# Varying a minibinder against a DUF3224 domain-containing protein

The target was a DUF3224 domain-containing protein from the Terrabacteria group.

Target sequence: MQAVEGGRMQNAKGVFEFNRWEESSFSENEGAPKLTQARVSNDFHGDIKGSSDLVYVMTYLTEETGTFVGYEQVTGTLADRDGSFVLRHDGTFGDGSVRSALNVVTGSGTGALAGLSGEGEYIATHGQKQSPYSLRWRIDGKGATDS

Starting binder: MRITGRASDLQLGPPPPLFGREATVTAWDEDGHVYVEVVDEDDPDRYARIEIPDSLAVLEPGADPNRIVVTRHDNGDEVQLVFERRDDEWVVIR

Structure prediction before any mutation:
């Protein structure tokens, strides 16, 4: 059940896939977790349509498990609204999957997405080219939330 | 050294989920670092490139003459990737 005192929340769903993933370590100490960065581009389909540039920073706790954060600038449309916005990623990988929380960085929306806020997630599964995402979002405005 | 092989169901480098099908995997060393590049067979413009961590990784012939391996020598040897010759091609088996 939503508790809403401002603008109306809407839902966005779809899939994305990477086109480019370039990853390298930037901190390597014997016996310590490896730290890497990955420069990624994604294509989005569904309620988000467009492309993005993303940087992850990752900690490898084992060869196949770890955690990451990232910032992703998406350009295109969300529910037919043209613009761009930034998603902050916060997630984990292991057991053949990746799970991340997604949050729209407040103030990052442009064009018809000015005032965008939202939160969501994605799950990426080994062997699947496309990964499903969901985002609960709204456009915050003068009459929507704080006045 | 540089080696290219075919792979299916390869889980190379979380997090990107690899591709789901067939991929071409190339490993090489450059400036004391080992790199692995995986290219989607259905879309050759789609790729992942990963530096295998640190100066302790090597790309080398295996004990089996039909194998070339990427090994990480950190507190013991850990095999990261194995290319095995099968007929006239290389196949990634790990």
């Amino acid at each position: 059940m939503q508790a809403v005192e401002g603008g109306r929340m809407q839902n966005a769903k779809g899939v994305f896939e990477f086109n480019r993933w370039e990853e390298s370590s930037f901190s390597e100490n014997e016996g310590a977790p490896k730290l890497t960065q990955a420069r990624v581009s994604n294509d989005f389909h569904g309620d988000i349509k467009g492309s993005s540039d993303l940087v992850y920073v990752m900690t490898y706790l084992t060869e196949e498990t770890g955690t990451f954060v990232g910032y992703e600038q998406v350009t295109g449309t969300l529910a037919d609204r043209d613009g761009s916005f930034v998603l902050r990623h916060d997630g984990t990988f292991g057991d053949g999957s990746v799970r991340s929380a997604l949050n729209v960085v407040t103030g990052s929306g442009t064009g018809a997405l000015a005032g965008l806020s939202g939160e969501g997630e994605y799950i990426a599964t080994h062997g699947q080219k496309q990964s499903p995402y969901s985002l609960r979002w709204r456009i915050d405005g003068k009459g929507a939330t704080d006045s | 050294m540089r080696i290219t092989g075919r792979a299916s169901d390869l889980q190379l480098g979380p997090p990107p989920p690899l591709f789901g099908r067939e991929a071409t995997v190339t490993a090489w060393d450059e400036d004391g670092h080992v790199y692995v590049e995986v290219v989607d067979e259905d879309d050759p413009d789609r790729y992942a490139r990963i530096e295998i961590p640190d100066s302790l990784a090597v790309l080398e012939p295996g004990a089996d003459p039909n194998r070339i391996v990427v090994t990480r020598h950190d507190n013991g040897d850990e095999v990261q990737l194995v290319f095995e010759r099968r007929d006239d091609e290389w196949v990634v088996i790990r």

All structures and changes in binding described here were predicted by computation, and none was measured.

## The paired strand and its neighbours

The first candidate was F19V/R46W. Binder F19, in a loop, rested against target F18. Binder R46, on strand 4, hydrogen-bonded to the backbone of that residue and lay against target F18, N19 and K129. Predicted affinity fell far below that of the starting design, which remained the reference, the best design so far and the basis for the next candidate. No reliable bound arrangement emerged, so contacts could not explain the loss, and neither mutation could be blamed alone.

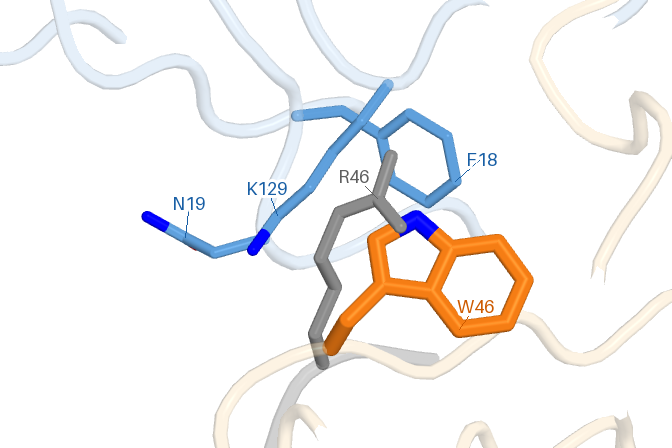
R46W, with the old side chain in gray, the new one in orange and target F18, N19 and K129 in blue. Dashes in these pictures mark polar contacts in a single prediction; the text follows the consensus of the predictions, so the two can differ.

D40K/R49N changed two charged residues. Binder D40 formed a salt bridge with target K129, while binder R49 formed one with target E22 and paired its backbone with target W21 and E23. The modelled interaction got much weaker, and again the binder could not be placed with confidence. Removing both charge pairs while putting a lysine near target K129 was a plausible cause.

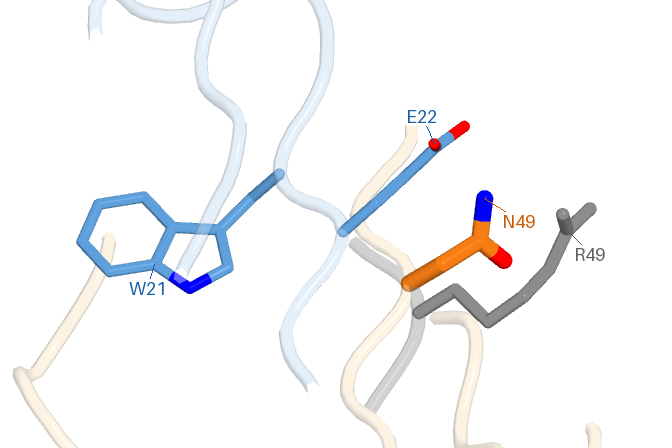
R49N beside target W21 and E22.

Y47M replaced a strand 4 tyrosine that made backbone hydrogen bonds with target N19 and W21, lay against target R20 and E22, and hydrogen-bonded to the latter. The candidate scored level with the reference and was not kept. Methionine preserved the backbone bonds and the contact with target R20, but both it and binder R49 lost their links to target E22. The backbone pairing may have mattered more than those links, although new contacts elsewhere could have compensated.

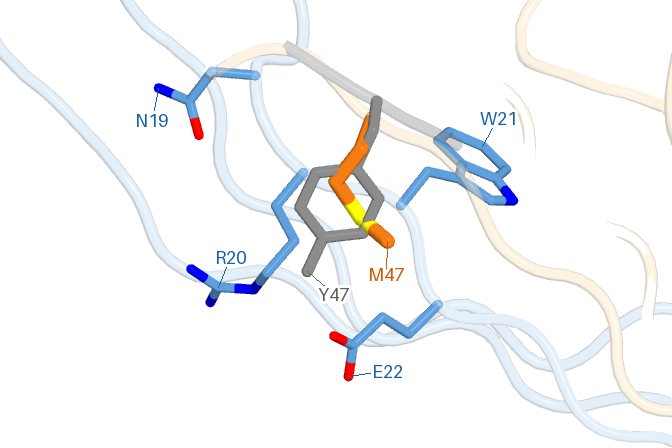
Y47M with target N19, R20, W21 and E22.

R46L returned to the arginine that touched target F18, N19 and K129. Predicted affinity hardly moved, and the reference stood. Leucine still lay against target F18 and N19, though the hydrogen bond was gone, as was the salt bridge from binder D40 to target K129. Arginine thus seemed dispensable, which suggested that F19V/R46W had suffered from the bulky tryptophan, the shortened loop side chain, or both.

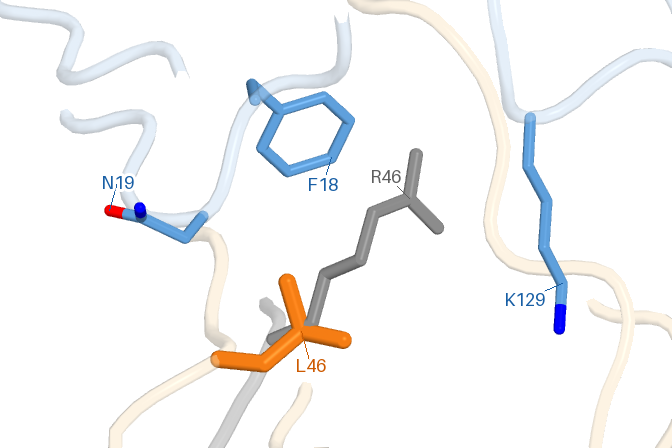
R46L with target F18, N19 and K129.

## Strands 6 and 7 and the target's aromatic patch

D77E lengthened an acidic side chain on binder strand 7 that had no lasting contact with the target. It was predicted to improve binding and became the reference. E77 sat near target E63, a pairing of like charges that could hardly explain the gain. Nearby, however, binder D74 gained a salt bridge with target K34, despite also approaching target E63, and binder N75 gained a hydrogen bond to the backbone of target K34. The benefit was probably indirect, arising from how this stretch settled against the target.

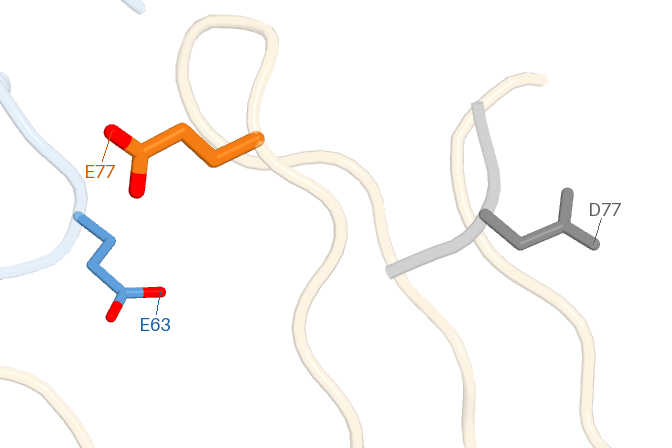
D77E near target E63, with the old binder laid onto the new pose.

P17Y put an aromatic ring in the binder's proline-rich loop, where P17 only grazed target F18 and Q128. The modelled interaction was about as strong as before, so proline stayed. Tyrosine reached target F18 and V98, but any benefit may have been offset by losing proline's restraint on the backbone.

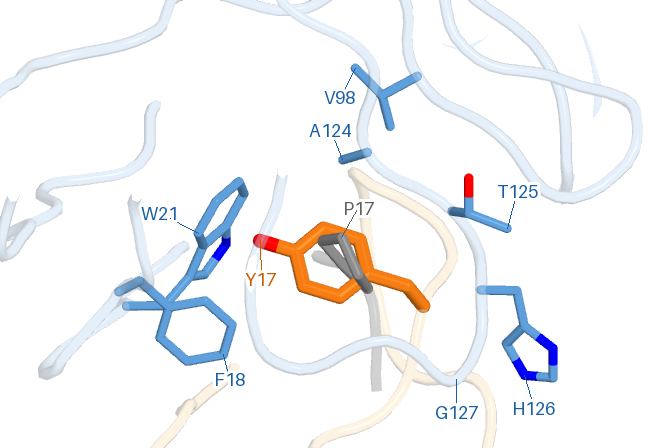
P17Y among target F18, W21, V98 and A124 through G127.

A48M enlarged a strand 4 alanine that sat against target F18 and W21. It left predicted affinity essentially unchanged and was set aside. Methionine touched only target W21, and binder N75 lost its bond to target K34. The site apparently accommodated a longer, flexible nonpolar side chain without rewarding it.

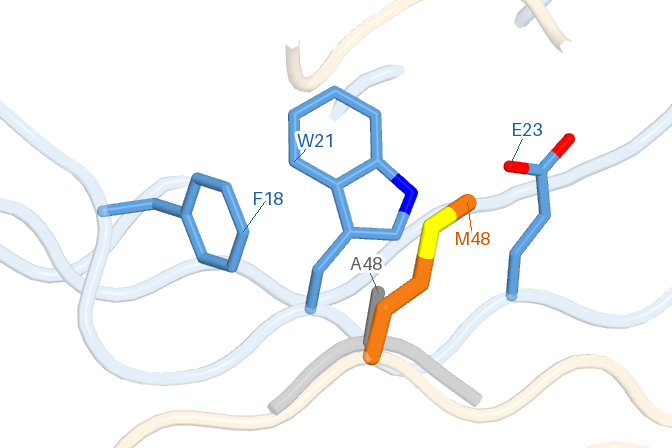
A48M with target F18, W21 and E23.

F19A/N75D altered two separate loops. Binder F19 contacted target F18, while binder N75 leaned on target Y60 and hydrogen-bonded to the backbones of target K34 and Y60. This candidate scored far below the reference. A19 merely brushed target G127, D75 held no stable contact, and the salt bridge from binder D74 to target K34 disappeared. Either mutation could have contributed: alanine offers little hydrophobic surface, and aspartate cannot donate hydrogen bonds as asparagine does.

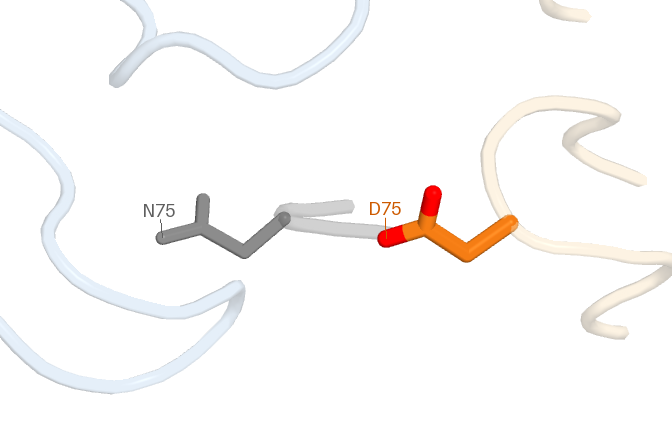
N75D, with the old binder laid onto the new pose and no target residue close enough to draw.

In G20F/D74S, the outgoing glycine had only skimmed target G127, and the aspartate had paired with target K34 while lying near the negative target E63. Predicted affinity rose, and both mutations joined D77E in the reference. The binder shifted on the target, with its F20 meeting target F18 and its P16 gaining target S97, T125 and H126. Binder S74 had no persistent partner in this model, and binder N75 lost its bonds to the target backbone. Added aromatic contact and reduced charge repulsion were both reasonable explanations, but could not be separated.

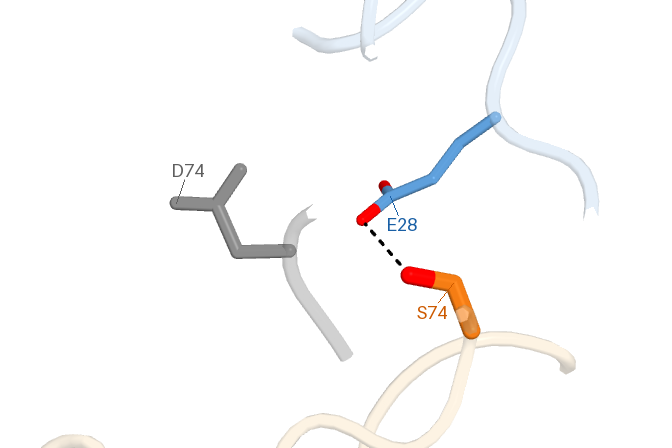
D74S with target E28, the old binder superimposed on the new pose.

## The proline-rich loop and the loop at position 75

P14G/E51S trimmed two side chains. Binder P14 had rested on target Y60, E64 and F93, and binder E51 had touched target S24 while pairing its backbone with target E23. The pair was predicted to strengthen binding and was carried into the reference. G14 made only glancing contact, and S51 kept the backbone bond. Meanwhile binder P15 gained target Y60, binder P17 gained target V98, and binder F19 gained target H126. Glycine may have let the loop settle more closely, or serine may have suited the acidic target strand better than glutamate.

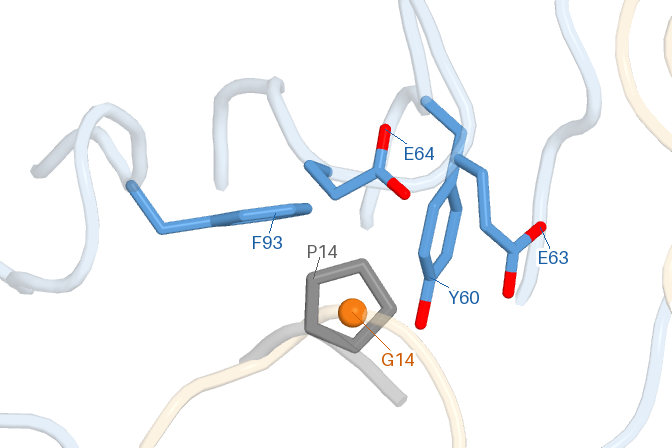
P14G with target Y60, E63, E64 and F93.

Q11V/R72F made two polar positions hydrophobic. Binder Q11 touched and hydrogen-bonded to target H126, and binder R72 formed a salt bridge with target E63. Predicted affinity dropped sharply. V11 still touched the histidine without bonding to it, F72 found no consistent partner, and binder P16 moved from target G96, S97 and H126 toward target W21. The lost polar interactions were a likely cause, though their separate shares were unknown.

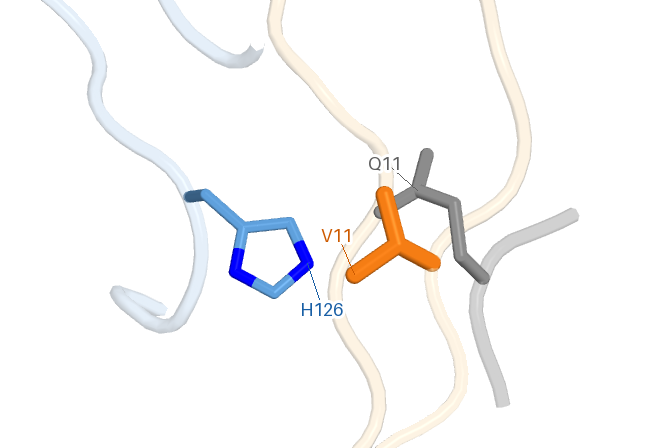
Q11V beside target H126.

Next came P17G/N75L. By now binder P17 nestled among target F18, W21, V98 and A124, while binder N75 lay against target Y60 and T62 and again bonded to the former's backbone. The modelled interaction got weaker. G17 kept only faint contacts, and L75 lay against target A32, P33 and L61 instead. Emptying the hydrophobic patch or losing the asparagine's hydrogen bond could each have accounted for the decline.

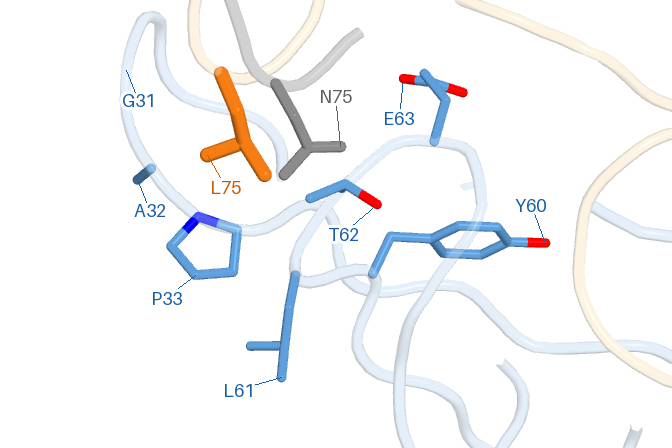
N75L with target G31 through P33 and Y60 through E63.

N75D/E84Y changed the same asparagine at target Y60 and T62, together with a strand 7 glutamate that did not engage the target. It scored below the reference. Neither new residue made lasting contact, binder S74 lost a hydrogen bond it had acquired with target E63, and binder P15 traded target Y60 for M58. N75D was the likelier cause because it removed direct contacts, but an effect of E84Y could not be excluded.

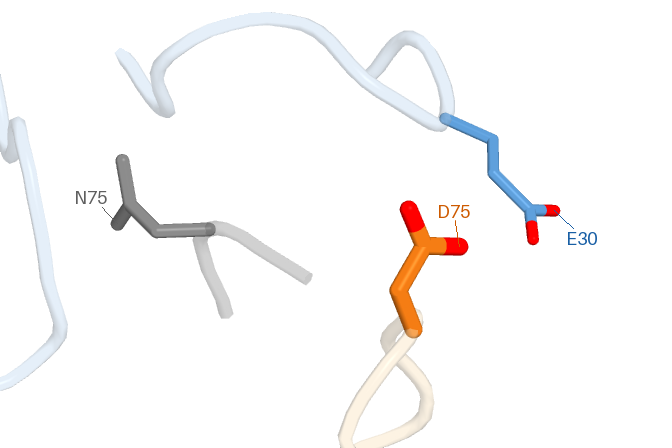
N75D with target E30, the old binder superimposed on the new pose.

## Along strands 3 and 4

A48K introduced a charge where alanine now only lightly touched target F18 and W21. It was predicted to impair binding severely. Lysine lay against target W21 and even formed a salt bridge with target E23, but binder P16 left target G96, S97 and H126. Because methionine had been tolerated, albeit in an earlier reference, length alone seemed an incomplete explanation. Partly burying a charge and displacing the loop may have cost more than the salt bridge returned.

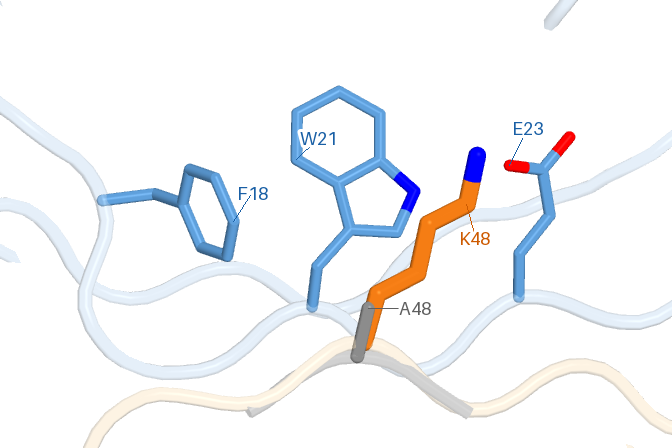
A48K with target F18, W21 and E23.

I50V/N75P shortened a strand 4 isoleucine that just reached target E23 and replaced the asparagine bonded to target Y60. Predicted affinity fell. V50 made the same marginal contact, whereas P75 only grazed target E30 and G31. Every candidate lacking binder N75 had lost that bond and scored lower, which pointed to the asparagine, although each had carried another mutation too.

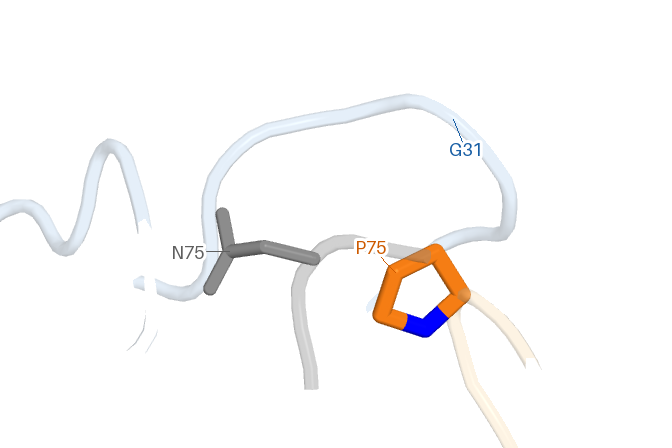
N75P with target G31, the old binder laid onto the new pose.

D40N removed the charge from the strand 3 partner of target K129 while keeping nearly the same shape. The mutation was predicted to weaken binding. N40 had no stable target contact, so the negative charge probably mattered here. This fitted the D40K/R49N result, although the bridge had vanished without a net penalty in R46L, suggesting that its value depended on its surroundings.

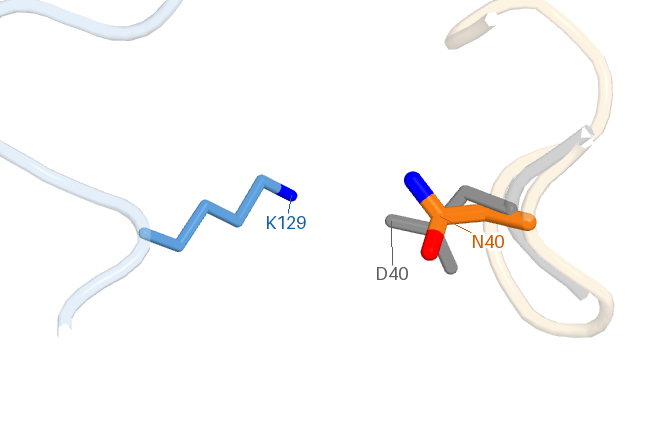
D40N beside target K129.

Y47L revisited the tyrosine that paired with the backbone of target N19 and W21 and contacted target R20 and E22. The candidate scored about the same as the reference and was not adopted. Leucine kept the backbone bonds but lost the side-chain contacts, and binder Q11, D43 and R46 each lost a polar interaction. The contacts did not explain why those losses cost so little, but as with methionine, backbone pairing appeared to be this position's main contribution.

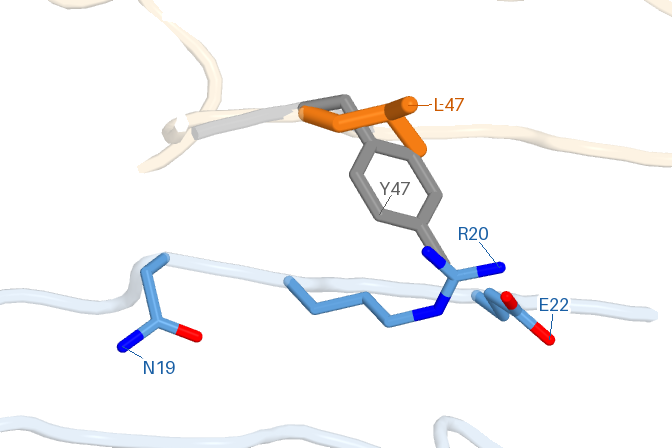
Y47L with target N19, R20 and E22.

## The whole interface

The best design carried P14G/G20F/E51S/D74S/D77E. It scored far above the starting binder, and its interface was predicted with confidence.

Final binder: MRITGRASDLQLGGPPPLFFREATVTAWDEDGHVYVEVVDEDDPDRYARISIPDSLAVLEPGADPNRIVVTRHSNGEEVQLVFERRDDEWVVIR

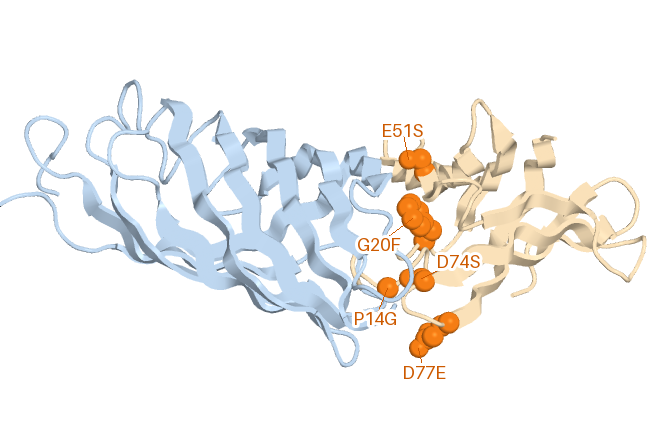
The final complex, with the target in pale blue, the binder in pale orange and side chains that differ from the start as orange spheres.

The predictions favored a binder whose strand 4 paired, through the backbone at positions 47, 49 and 51, with target N19, W21 and E23. Side chains there had some freedom: binder position 46 accepted leucine, 47 accepted methionine or leucine, and 48 suited uncharged alanine or methionine.

They also favored a hydrophobic binder loop from P15 to F20 covering target F18, W21, Y60, F93, V98 and H126, preceded in the best design by glycine. Around it, the preferred partners were polar: an acid at binder 40 for target K129 and, on the evidence of paired mutations only, glutamine at binder 11 for target H126, arginine at binder 72 for target E63, and asparagine at binder 75 for the backbone of target Y60. Glutamate was preferred to aspartate at binder 77.

The changes to avoid, by these predictions, were lysine at binder 48 and loss of the charge at 40. Less certainly, they included shrinking binder F19 and replacing the polar side chains at 11, 72 and 75.